# Edits to an antibody Fv against a Paenibacillus GCN5 N-acetyltransferase

The target is a GCN5 N-acetyltransferase from Paenibacillus, possibly one domain of the full protein. The site spans its N-terminal segment, a nearby helix and a loop rich in proline and glutamate.

Target sequence: MRIKLMTPEEWPIYQSRIVAFAVRYGDRRLTAAALKRLRQLEPSALVPVPAEETPSSAIIVALQDGKLTGFAFAEGAGEKTCIVVTHPDSRGLGIASQLLLRLRSYFGRLSCRVASDNAASMAACFNAGMIAVGLSPGPTGKPTLRFETPDSIPAKS

Starting Fv sequence: VH: QVQLVQSGAEVKKPGSSVKVSCKASGGSFIINPISWVRQAPGQGLEWMGGILLLFDDINYAQKFQGRVTITADESTSTAYMELSSLRSEDTAVYYCARGKRHQWYLHFWGQGTLVTVSS VL: DIVMTQSPDSLAVSLGERATINCKSSQSNPLGHLLYRFLAWYQQKPGQPPKLLIYWGDRRESGVPDRFSGSGSGTDFTLTISSLQAEDVAVYYCQQFLTRPLTFGQGTKVEIK

Predicted starting complex, target first:
Amino acid sequence: MRIKLMTPEEWPIYQSRIVAFAVRYGDRRLTAAALKRLRQLEPSALVPVPAEETPSSAIIVALQDGKLTGFAFAEGAGEKTCIVVTHPDSRGLGIASQLLLRLRSYFGRLSCRVASDNAASMAACFNAGMIAVGLSPGPTGKPTLRFETPDSIPAKS
Amino acid sequence: QVQLVQSGAEVKKPGSSVKVSCKASGGSFIINPISWVRQAPGQGLEWMGGILLLFDDINYAQKFQGRVTITADESTSTAYMELSSLRSEDTAVYYCARGKRHQWYLHFWGQGTLVTVSS
Amino acid sequence: DIVMTQSPDSLAVSLGERATINCKSSQSNPLGHLLYRFLAWYQQKPGQPPKLLIYWGDRRESGVPDRFSGSGSGTDFTLTISSLQAEDVAVYYCQQFLTRPLTFGQGTKVEIK
Repeated sequence: MRIKLMTPEEWPIYQSRIVAFAVRYGDRRLTAAALKRLRQLEPSALVPVPAEETPSSAIIVALQDGKLTGFAFAEGAGEKTCIVVTHPDSRGLGIASQLLLRLRSYFGRLSCRVASDNAASMAACFNAGMIAVGLSPGPTGKPTLRFETPDSIPAKS
Repeated sequence: QVQLVQSGAEVKKPGSSVKVSCKASGGSFIINPISWVRQAPGQGLEWMGGILLLFDDINYAQKFQGRVTITADESTSTAYMELSSLRSEDTAVYYCARGKRHQWYLHFWGQGTLVTVSS
Repeated sequence: DIVMTQSPDSLAVSLGERATINCKSSQSNPLGHLLYRFLAWYQQKPGQPPKLLIYWGDRRESGVPDRFSGSGSGTDFTLTISSLQAEDVAVYYCQQFLTRPLTFGQGTKVEIK
């Protein structure tokens, strides 16, 4: 398994494929708003920034024998958007937690929101070394956990 | 404190291979890319390739494609550059240099390793 | 590959005077309009490894004196030493890090006049 960062040059080439993967395998867990942000992502948002600054967005992909087995997309170190999608046949192999680990290393911190009935995503966040720091109603009214990296600079509560 | 310490000078015959090591201390070995840059006597700087473990990113300049292999050992924080099929024009000082936080500009440099290729 | 061309190849400047080194890219890449941000400058003294002076086009590395500055727009970039000191005698290299392979200019030797 290889985990790669999407470059600004690659994004126009692979965007439609990533979006199709998200639509097909992200079904009930992925909001229309998250898909819209993924569709609207410009290559310029993936351009690296100086080390003193936090990158605005990242797309990372997991590949097995050249085939896409999962990807993650985060904006604002996950505050604005944080999604992970894995192929059903590759679930339970730690792909989601590895994607989250690489994203937290890339941003220096990471946050995401997970509905309390989504055991697989909660496990992935815990296995990526994240901690649950709060509970609030999500977009559907379900109790939703806020996960953060333990050394995160405090966010607005 | 970031330090890059390279293996010692080597004298090689044409047609052989050389493997230069670069031990990094300080900072994260995974998030900071390592580049290899060579400089022939009296000449300029030439980027050969580099590695960033965070995203399994290994890349080579086309001039060296097929002759250079760059690897890294995370457990020892050591990068390696192996150049095969050596010729006299490969006589140079070989530097490792480390970027900063997934960025490829060359923030810190090793002391250099002289490789002399002669019959 | 992006070709980086420096001018002049050598430069002789009196102590305390301004030294100016130019660097030009051969950019035809669709992202080439971003190249001015992805530029670094290095100083190399005889028998020493290169040392980073400027990164991200105009940001000075920690410990680099204020007399060093970087600027540029489009495909044209400049390193300026506002008041040349004796310890500034060296070869200077520009380098783009927008795309791989990373490429250097051929170097500019700065000497005391």

All structures and outcomes are computed, so each effect on binding is a prediction and none is a measurement. Residues are numbered sequentially along each chain, without an antibody numbering scheme.

In the starting model, heavy CDR-H2 meets the target's first strand (Arg2 to Leu5) and the helix bearing Arg102 and Tyr106. Heavy CDR-H3 and the light chain engage the target loop from Val47 to Glu53, and light CDR-L1 also reaches target Glu9. Each mutant is built on and compared with the parent, meaning the best design up to that point.

## Heavy L53I, D56N and R101F with light R59Y

The mutant bearing heavy L53I, D56N and R101F with light R59Y is predicted to underperform the parent by a wide margin. It has no reliable pose, so only the old contacts can be read.

In the parent, heavy Asp56 forms a salt bridge with target Arg102 and hydrogen bonds with target Arg2 and Ile3, while heavy Leu53 grazes the same Arg102. Heavy Arg101 rests against target Ala51, and light Arg59 pairs with target Glu52 and Glu53. The edits remove charges on both sides of the interface, but no single one can be blamed. The starting design remains the parent.

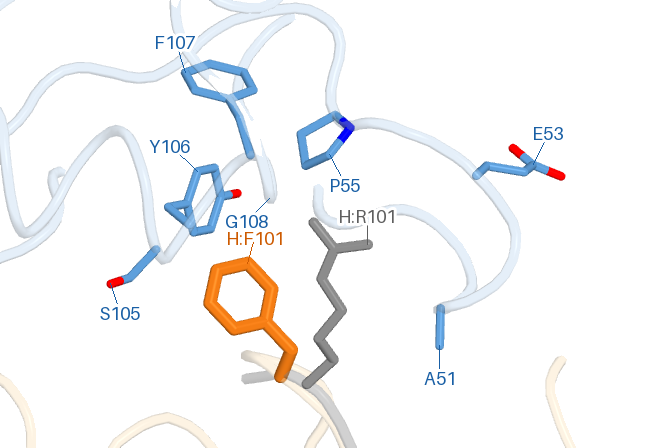
Heavy R101F, with the mutant laid onto the parent's pose near target Ala51, Glu53 and Tyr106, shows the old side chain in gray, the new in orange and target residues in blue. Throughout, dashed lines are the polar contacts of just the one model drawn; a bond that most other predictions lack is treated as absent in the text.

## Heavy F55V and R101K with light L31Q and W56M

The predicted effect of heavy F55V and R101K with light L31Q and W56M on binding is strongly negative. The model cannot place this mutant with confidence, and it is dropped.

The parent's heavy Phe55 lies among target Lys4, Leu5, Ile60, Arg102 and Tyr106, and light Trp56 covers target Pro48 to Pro50. Heavy Arg101 and light Leu31 touch target Ala51 and Glu9, respectively. Valine and methionine lack the broad faces of the rings they replace, so lost packing is a plausible cause, though the other edits may contribute.

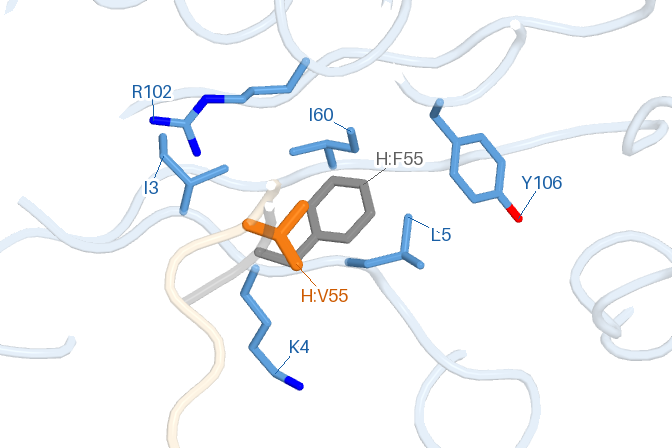
Heavy F55V is shown among target Ile3, Lys4, Leu5, Ile60, Arg102 and Tyr106.

## Light L98A

If light L98A is tested, it should come out ahead of the parent. Neither leucine nor alanine at this CDR-L3 position keeps contact with the target, but heavy Arg101 gains a hydrogen bond to the backbone of target Ala51. The benefit therefore appears indirect: a smaller side chain may let neighboring loops settle more favorably. This mutant becomes the parent.

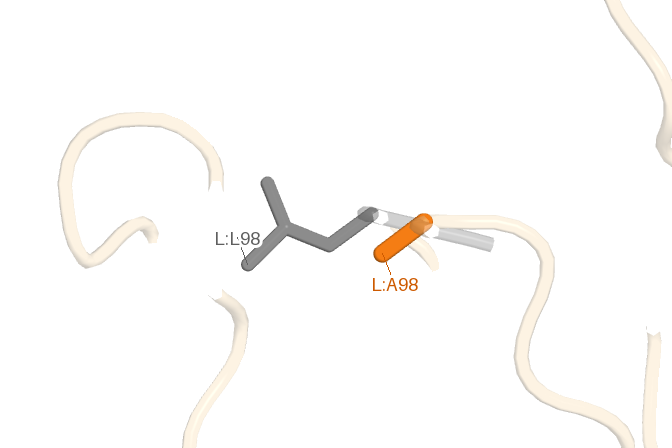
Light L98A is shown with no target residue near enough to draw.

## Light P30K, G32A, R59Y and A98F

Engineered into the parent, light P30K, G32A, R59Y and A98F are predicted to loosen binding greatly. No dependable pose emerges, and the parent is kept.

Of the original residues, only light Arg59 makes substantial contact. Light Pro30 brushes target Glu9, while light Gly32 and Ala98 stay clear. Replacing proline and glycine could reshape CDR-L1, and phenylalanine restores bulk where trimming has just helped, but these effects cannot be separated.

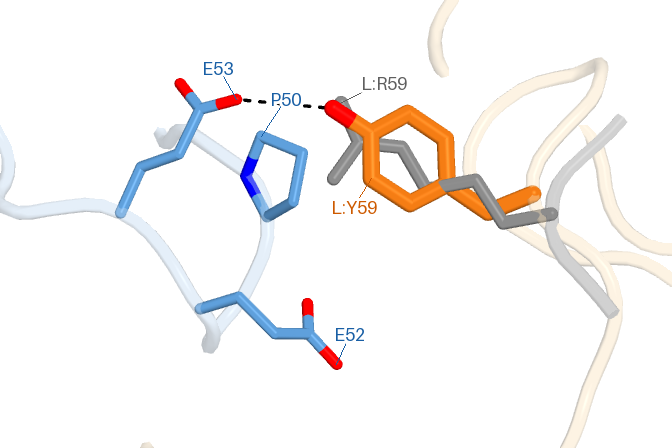
Light R59Y is shown beside target Pro50, Glu52 and Glu53.

## Heavy I30L and L52Y

Relative to the parent, heavy I30L and L52Y make the modelled interaction stronger. Neither old residue holds a contact, whereas heavy Leu30 now grazes target Ser105 and heavy Tyr52 just reaches target Tyr106. Heavy Leu54 also gains packing against target Ser105, as does heavy Gln103 against target Ala51.

The pair seems to improve the fit around the target helix, although neither edit can be credited alone. Both are carried forward.

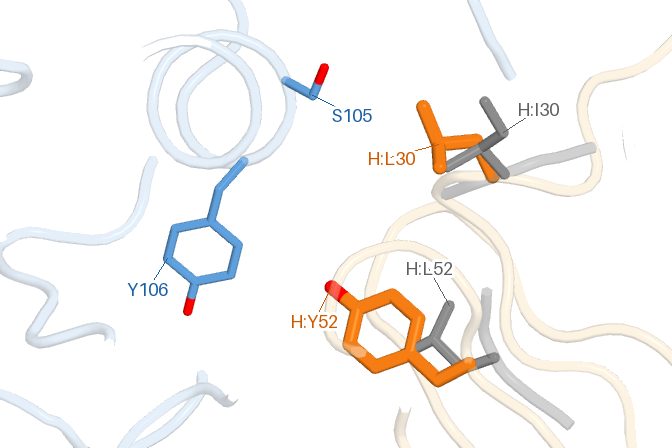
Heavy I30L and L52Y are shown with target Ser105 and Tyr106.

## Heavy K100M and Y105M with light Y55N and W56F

Our model suggests that heavy K100M and Y105M with light Y55N and W56F hinder recognition of the target. Heavy Met100 still lies against target Ala51, and light Phe56 still covers target Pro48 to Pro50. However, the shorter light Asn55 loses the hydrogen bond and packing that the framework tyrosine makes with target Glu52, and heavy Met105 loses a faint contact with target Ala51.

The loss at light position 55 is the most evident candidate for the decline. A new hydrogen bond from heavy Arg101 to the backbone of target Phe107 does not compensate, and the edits are discarded.

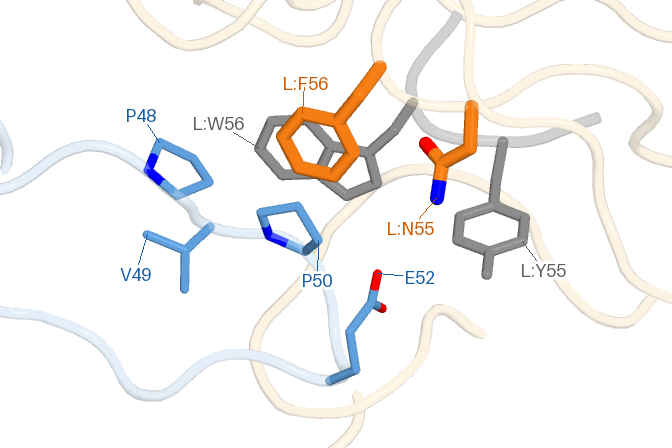
Light W56F and Y55N are shown along target Pro48, Val49, Pro50 and Glu52.

## Light R59Y and A98F

The mutant bearing light R59Y and A98F is predicted to underperform the parent severely. Light Tyr59 stays against target Pro50 but lacks arginine's salt bridges to target Glu52 and Glu53. Light Phe98 gains only a glancing contact with target Glu9.

Lost charge is the visible change, but it need not be the cause. A penalty for bulk at light position 98 would also fit, given alanine's advantage over leucine there. The parent is unchanged.

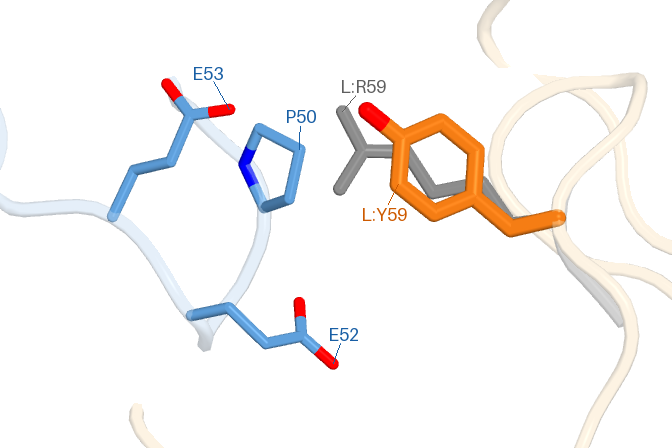
Light R59Y is shown with target Pro50, Glu52 and Glu53.

## Heavy L54K and R101L

The computed effect of heavy L54K and R101L on binding is sharply negative. The mutant has no trustworthy pose and is set aside.

In the parent, heavy Leu54 lies across target Arg102, Ser105 and Tyr106, with a backbone hydrogen bond to that arginine. Lysine would bring a like charge close to it, which may be repulsive. Leucine at heavy position 101, meanwhile, has no side-chain donor for the hydrogen bond to the backbone of target Ala51. Either change could be responsible.

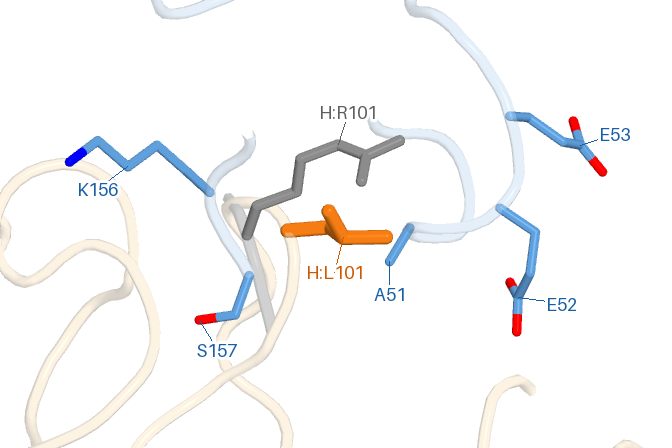
Heavy R101L is shown with the mutant laid onto the parent's pose, near target Ala51, Glu52, Glu53 and Lys156.

## Heavy N32K with light R59K

If heavy N32K with light R59K is tested, it should come out about level with the parent. Heavy position 32 has no lasting target contact before or after. Light Lys59 keeps the packing against target Pro50 but, despite its charge, forms no salt bridge with target Glu52 or Glu53.

Those salt bridges thus appear dispensable, unless the heavy edit offsets their loss. Neither edit is adopted.

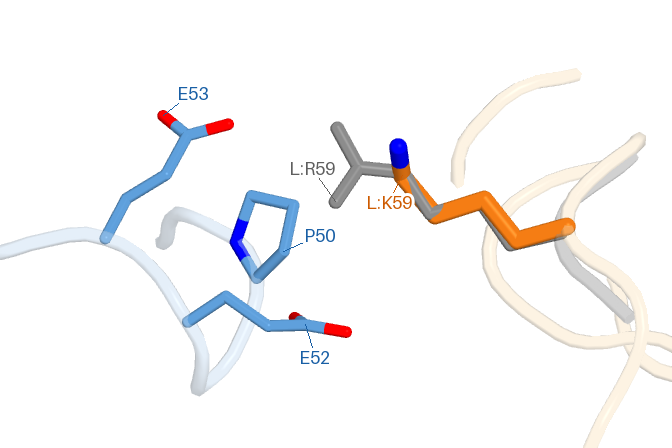
Light R59K is shown next to target Pro50, Glu52 and Glu53.

## Heavy G27Y and Y105F with light L34T and F38K

Introduced into the parent, heavy G27Y and Y105F with light L34T and F38K are expected to loosen binding substantially. The pose becomes uncertain, and the parent stands.

Before the edits, light Leu34 and Phe38 both cover target Val47, and the phenylalanine also meets target Pro48. Heavy Gly27 makes no stable contact, and heavy Tyr105 only skims target Ala51. Placing polar and charged groups against a nonpolar patch is a likely source of the loss, although the light edits are not tested separately.

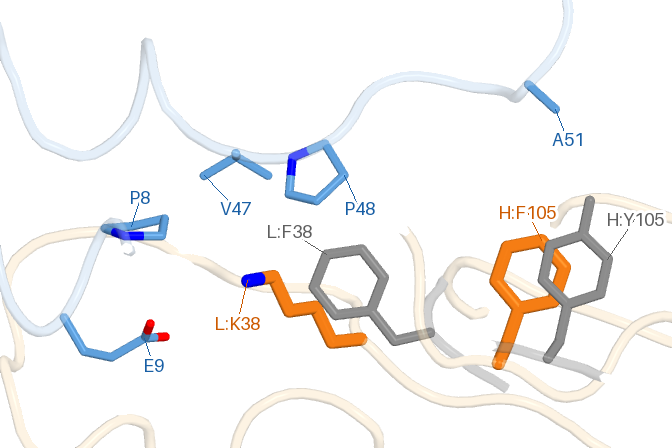
Light F38K and heavy Y105F are shown with target Pro8, Glu9, Val47, Pro48 and Ala51.

## Heavy F55Y and R98H

Relative to the parent, heavy F55Y and R98H make the predicted interaction much weaker. No well-defined complex is obtained, and neither edit is kept.

The parent's heavy Phe55 sits among target Ile3, Lys4, Leu5, Ile60 and Tyr106, a largely nonpolar setting that may have neither room nor a partner for a hydroxyl. Heavy Arg98 holds no target contact, but it lies at the base of CDR-H3 and could support that loop's shape.

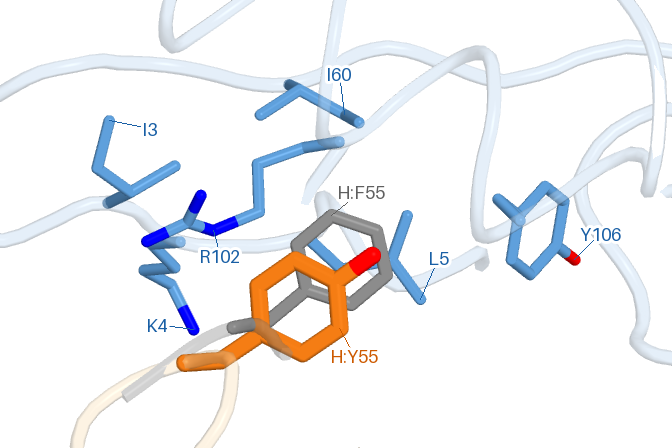
Heavy F55Y is shown among target Ile3, Lys4, Leu5, Ile60, Arg102 and Tyr106.

## Heavy L54G with light R59Q

Our model suggests that heavy L54G with light R59Q greatly hinders recognition of the target. The mutant cannot be placed reliably and is dropped.

Glycine removes the side chain that covers the target helix and makes the CDR-H2 backbone more flexible. Glutamine removes the charge facing target Glu52 and Glu53. Because the light Lys59 mutant tolerates losing those salt bridges, the heavy edit is the likelier cause, though this remains an inference.

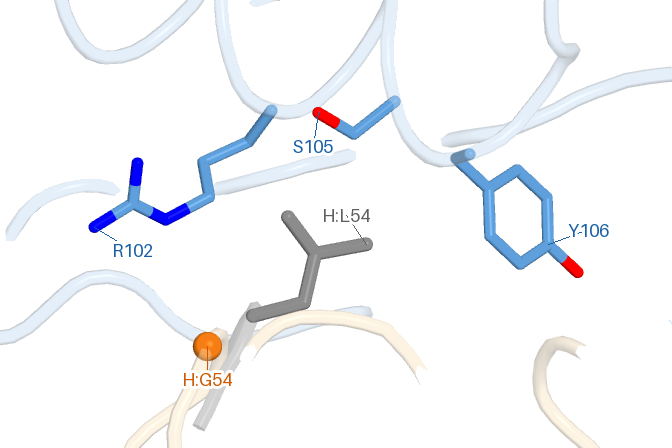
Heavy L54G is shown beside target Arg102, Ser105 and Tyr106.

## Light H33Y

The mutant bearing light H33Y is predicted to perform much like the parent. Histidine makes no persistent contact, whereas tyrosine rests on target Val47, and light Leu31 picks up packing against target Glu9. The contacts do not explain why this added packing brings no clear gain. The parent is retained.

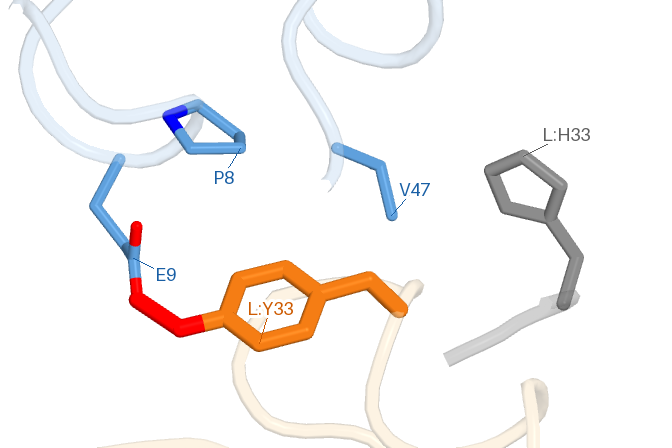
Light H33Y is shown with the parent laid onto the mutant's pose, near target Pro8, Glu9 and Val47.

## Heavy D57T and L106F with light H33Y and R59Y

The predicted effect of heavy D57T and L106F with light H33Y and R59Y on binding is positive. Light Tyr33 lies on target Val47 and now hydrogen bonds to target Glu9, while light Leu34 loses its contact with that valine. Light Tyr59 stays against target Pro50 and trades the salt bridges for a hydrogen bond to target Glu53. Neither heavy position holds a target contact before or after.

Each tyrosine offers a ring to a nonpolar residue and a hydrogen bond to a glutamate, which seems to suit this mixed surface. Yet light H33Y alone is neutral, and light R59Y also occurs in much poorer mutants, so the gain may depend on the combination or on indirect effects of the heavy edits. All four edits are kept.

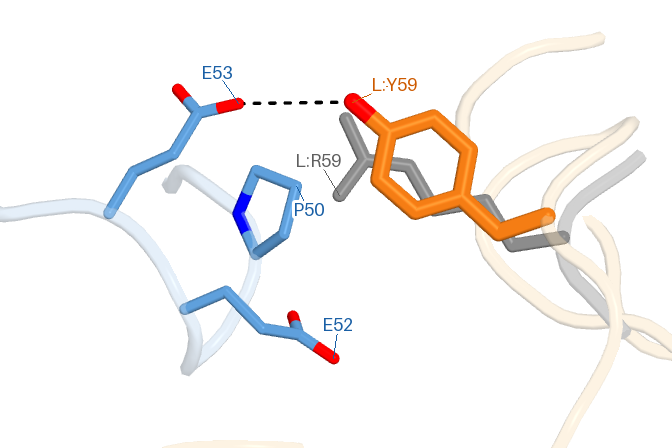
Light R59Y is shown alongside target Pro50, Glu52 and Glu53.

## The final design and what the predictions favor

The best design combines heavy I30L, L52Y, D57T and L106F with light H33Y, R59Y and L98A. It is predicted to bind far better than the starting Fv, and its interface is modelled with confidence.

Final Fv sequence: VH: QVQLVQSGAEVKKPGSSVKVSCKASGGSFLINPISWVRQAPGQGLEWMGGIYLLFDTINYAQKFQGRVTITADESTSTAYMELSSLRSEDTAVYYCARGKRHQWYFHFWGQGTLVTVSS VL: DIVMTQSPDSLAVSLGERATINCKSSQSNPLGYLLYRFLAWYQQKPGQPPKLLIYWGDYRESGVPDRFSGSGSGTDFTLTISSLQAEDVAVYYCQQFATRPLTFGQGTKVEIK

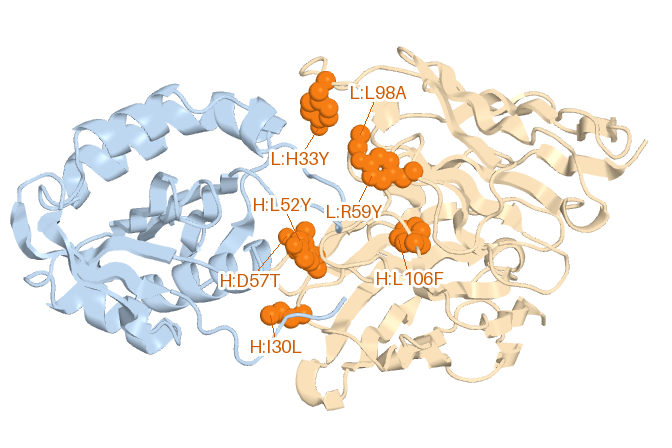
The whole final complex shows the target in pale blue and the binder in pale orange, with side chains that differ from the start as orange spheres.

At the target's strand and helix, the predictions favor keeping the CDR-H2 core: nonpolar heavy Leu54 and Phe55 for packing, and acidic heavy Asp56 opposite target Arg102. In CDR-H3, polar heavy Arg101, His102 and Gln103 hydrogen bond to the target backbone at Ala51, Tyr106 and Val49, respectively.

Along the target loop, they favor aromatic side chains. Light Phe38 and Trp56 cover target Val47 to Pro50, while light Tyr33, Tyr55 and Tyr59 combine packing with hydrogen bonds to target Glu9, Glu52 and Glu53. A positive charge at light position 59 appears unnecessary. Outside the main contacts, alanine is favored at light position 98, as is the pair of heavy Leu30 and Tyr52.

The predictions disfavor mutants that shrink or add polarity to heavy Leu54 or Phe55, put polar groups against target Val47 and Pro48, shorten light Tyr55 or place bulk at light position 98. Most of these cautions come from combined edits, so they mark likely risks without fixing the cost of any one substitution.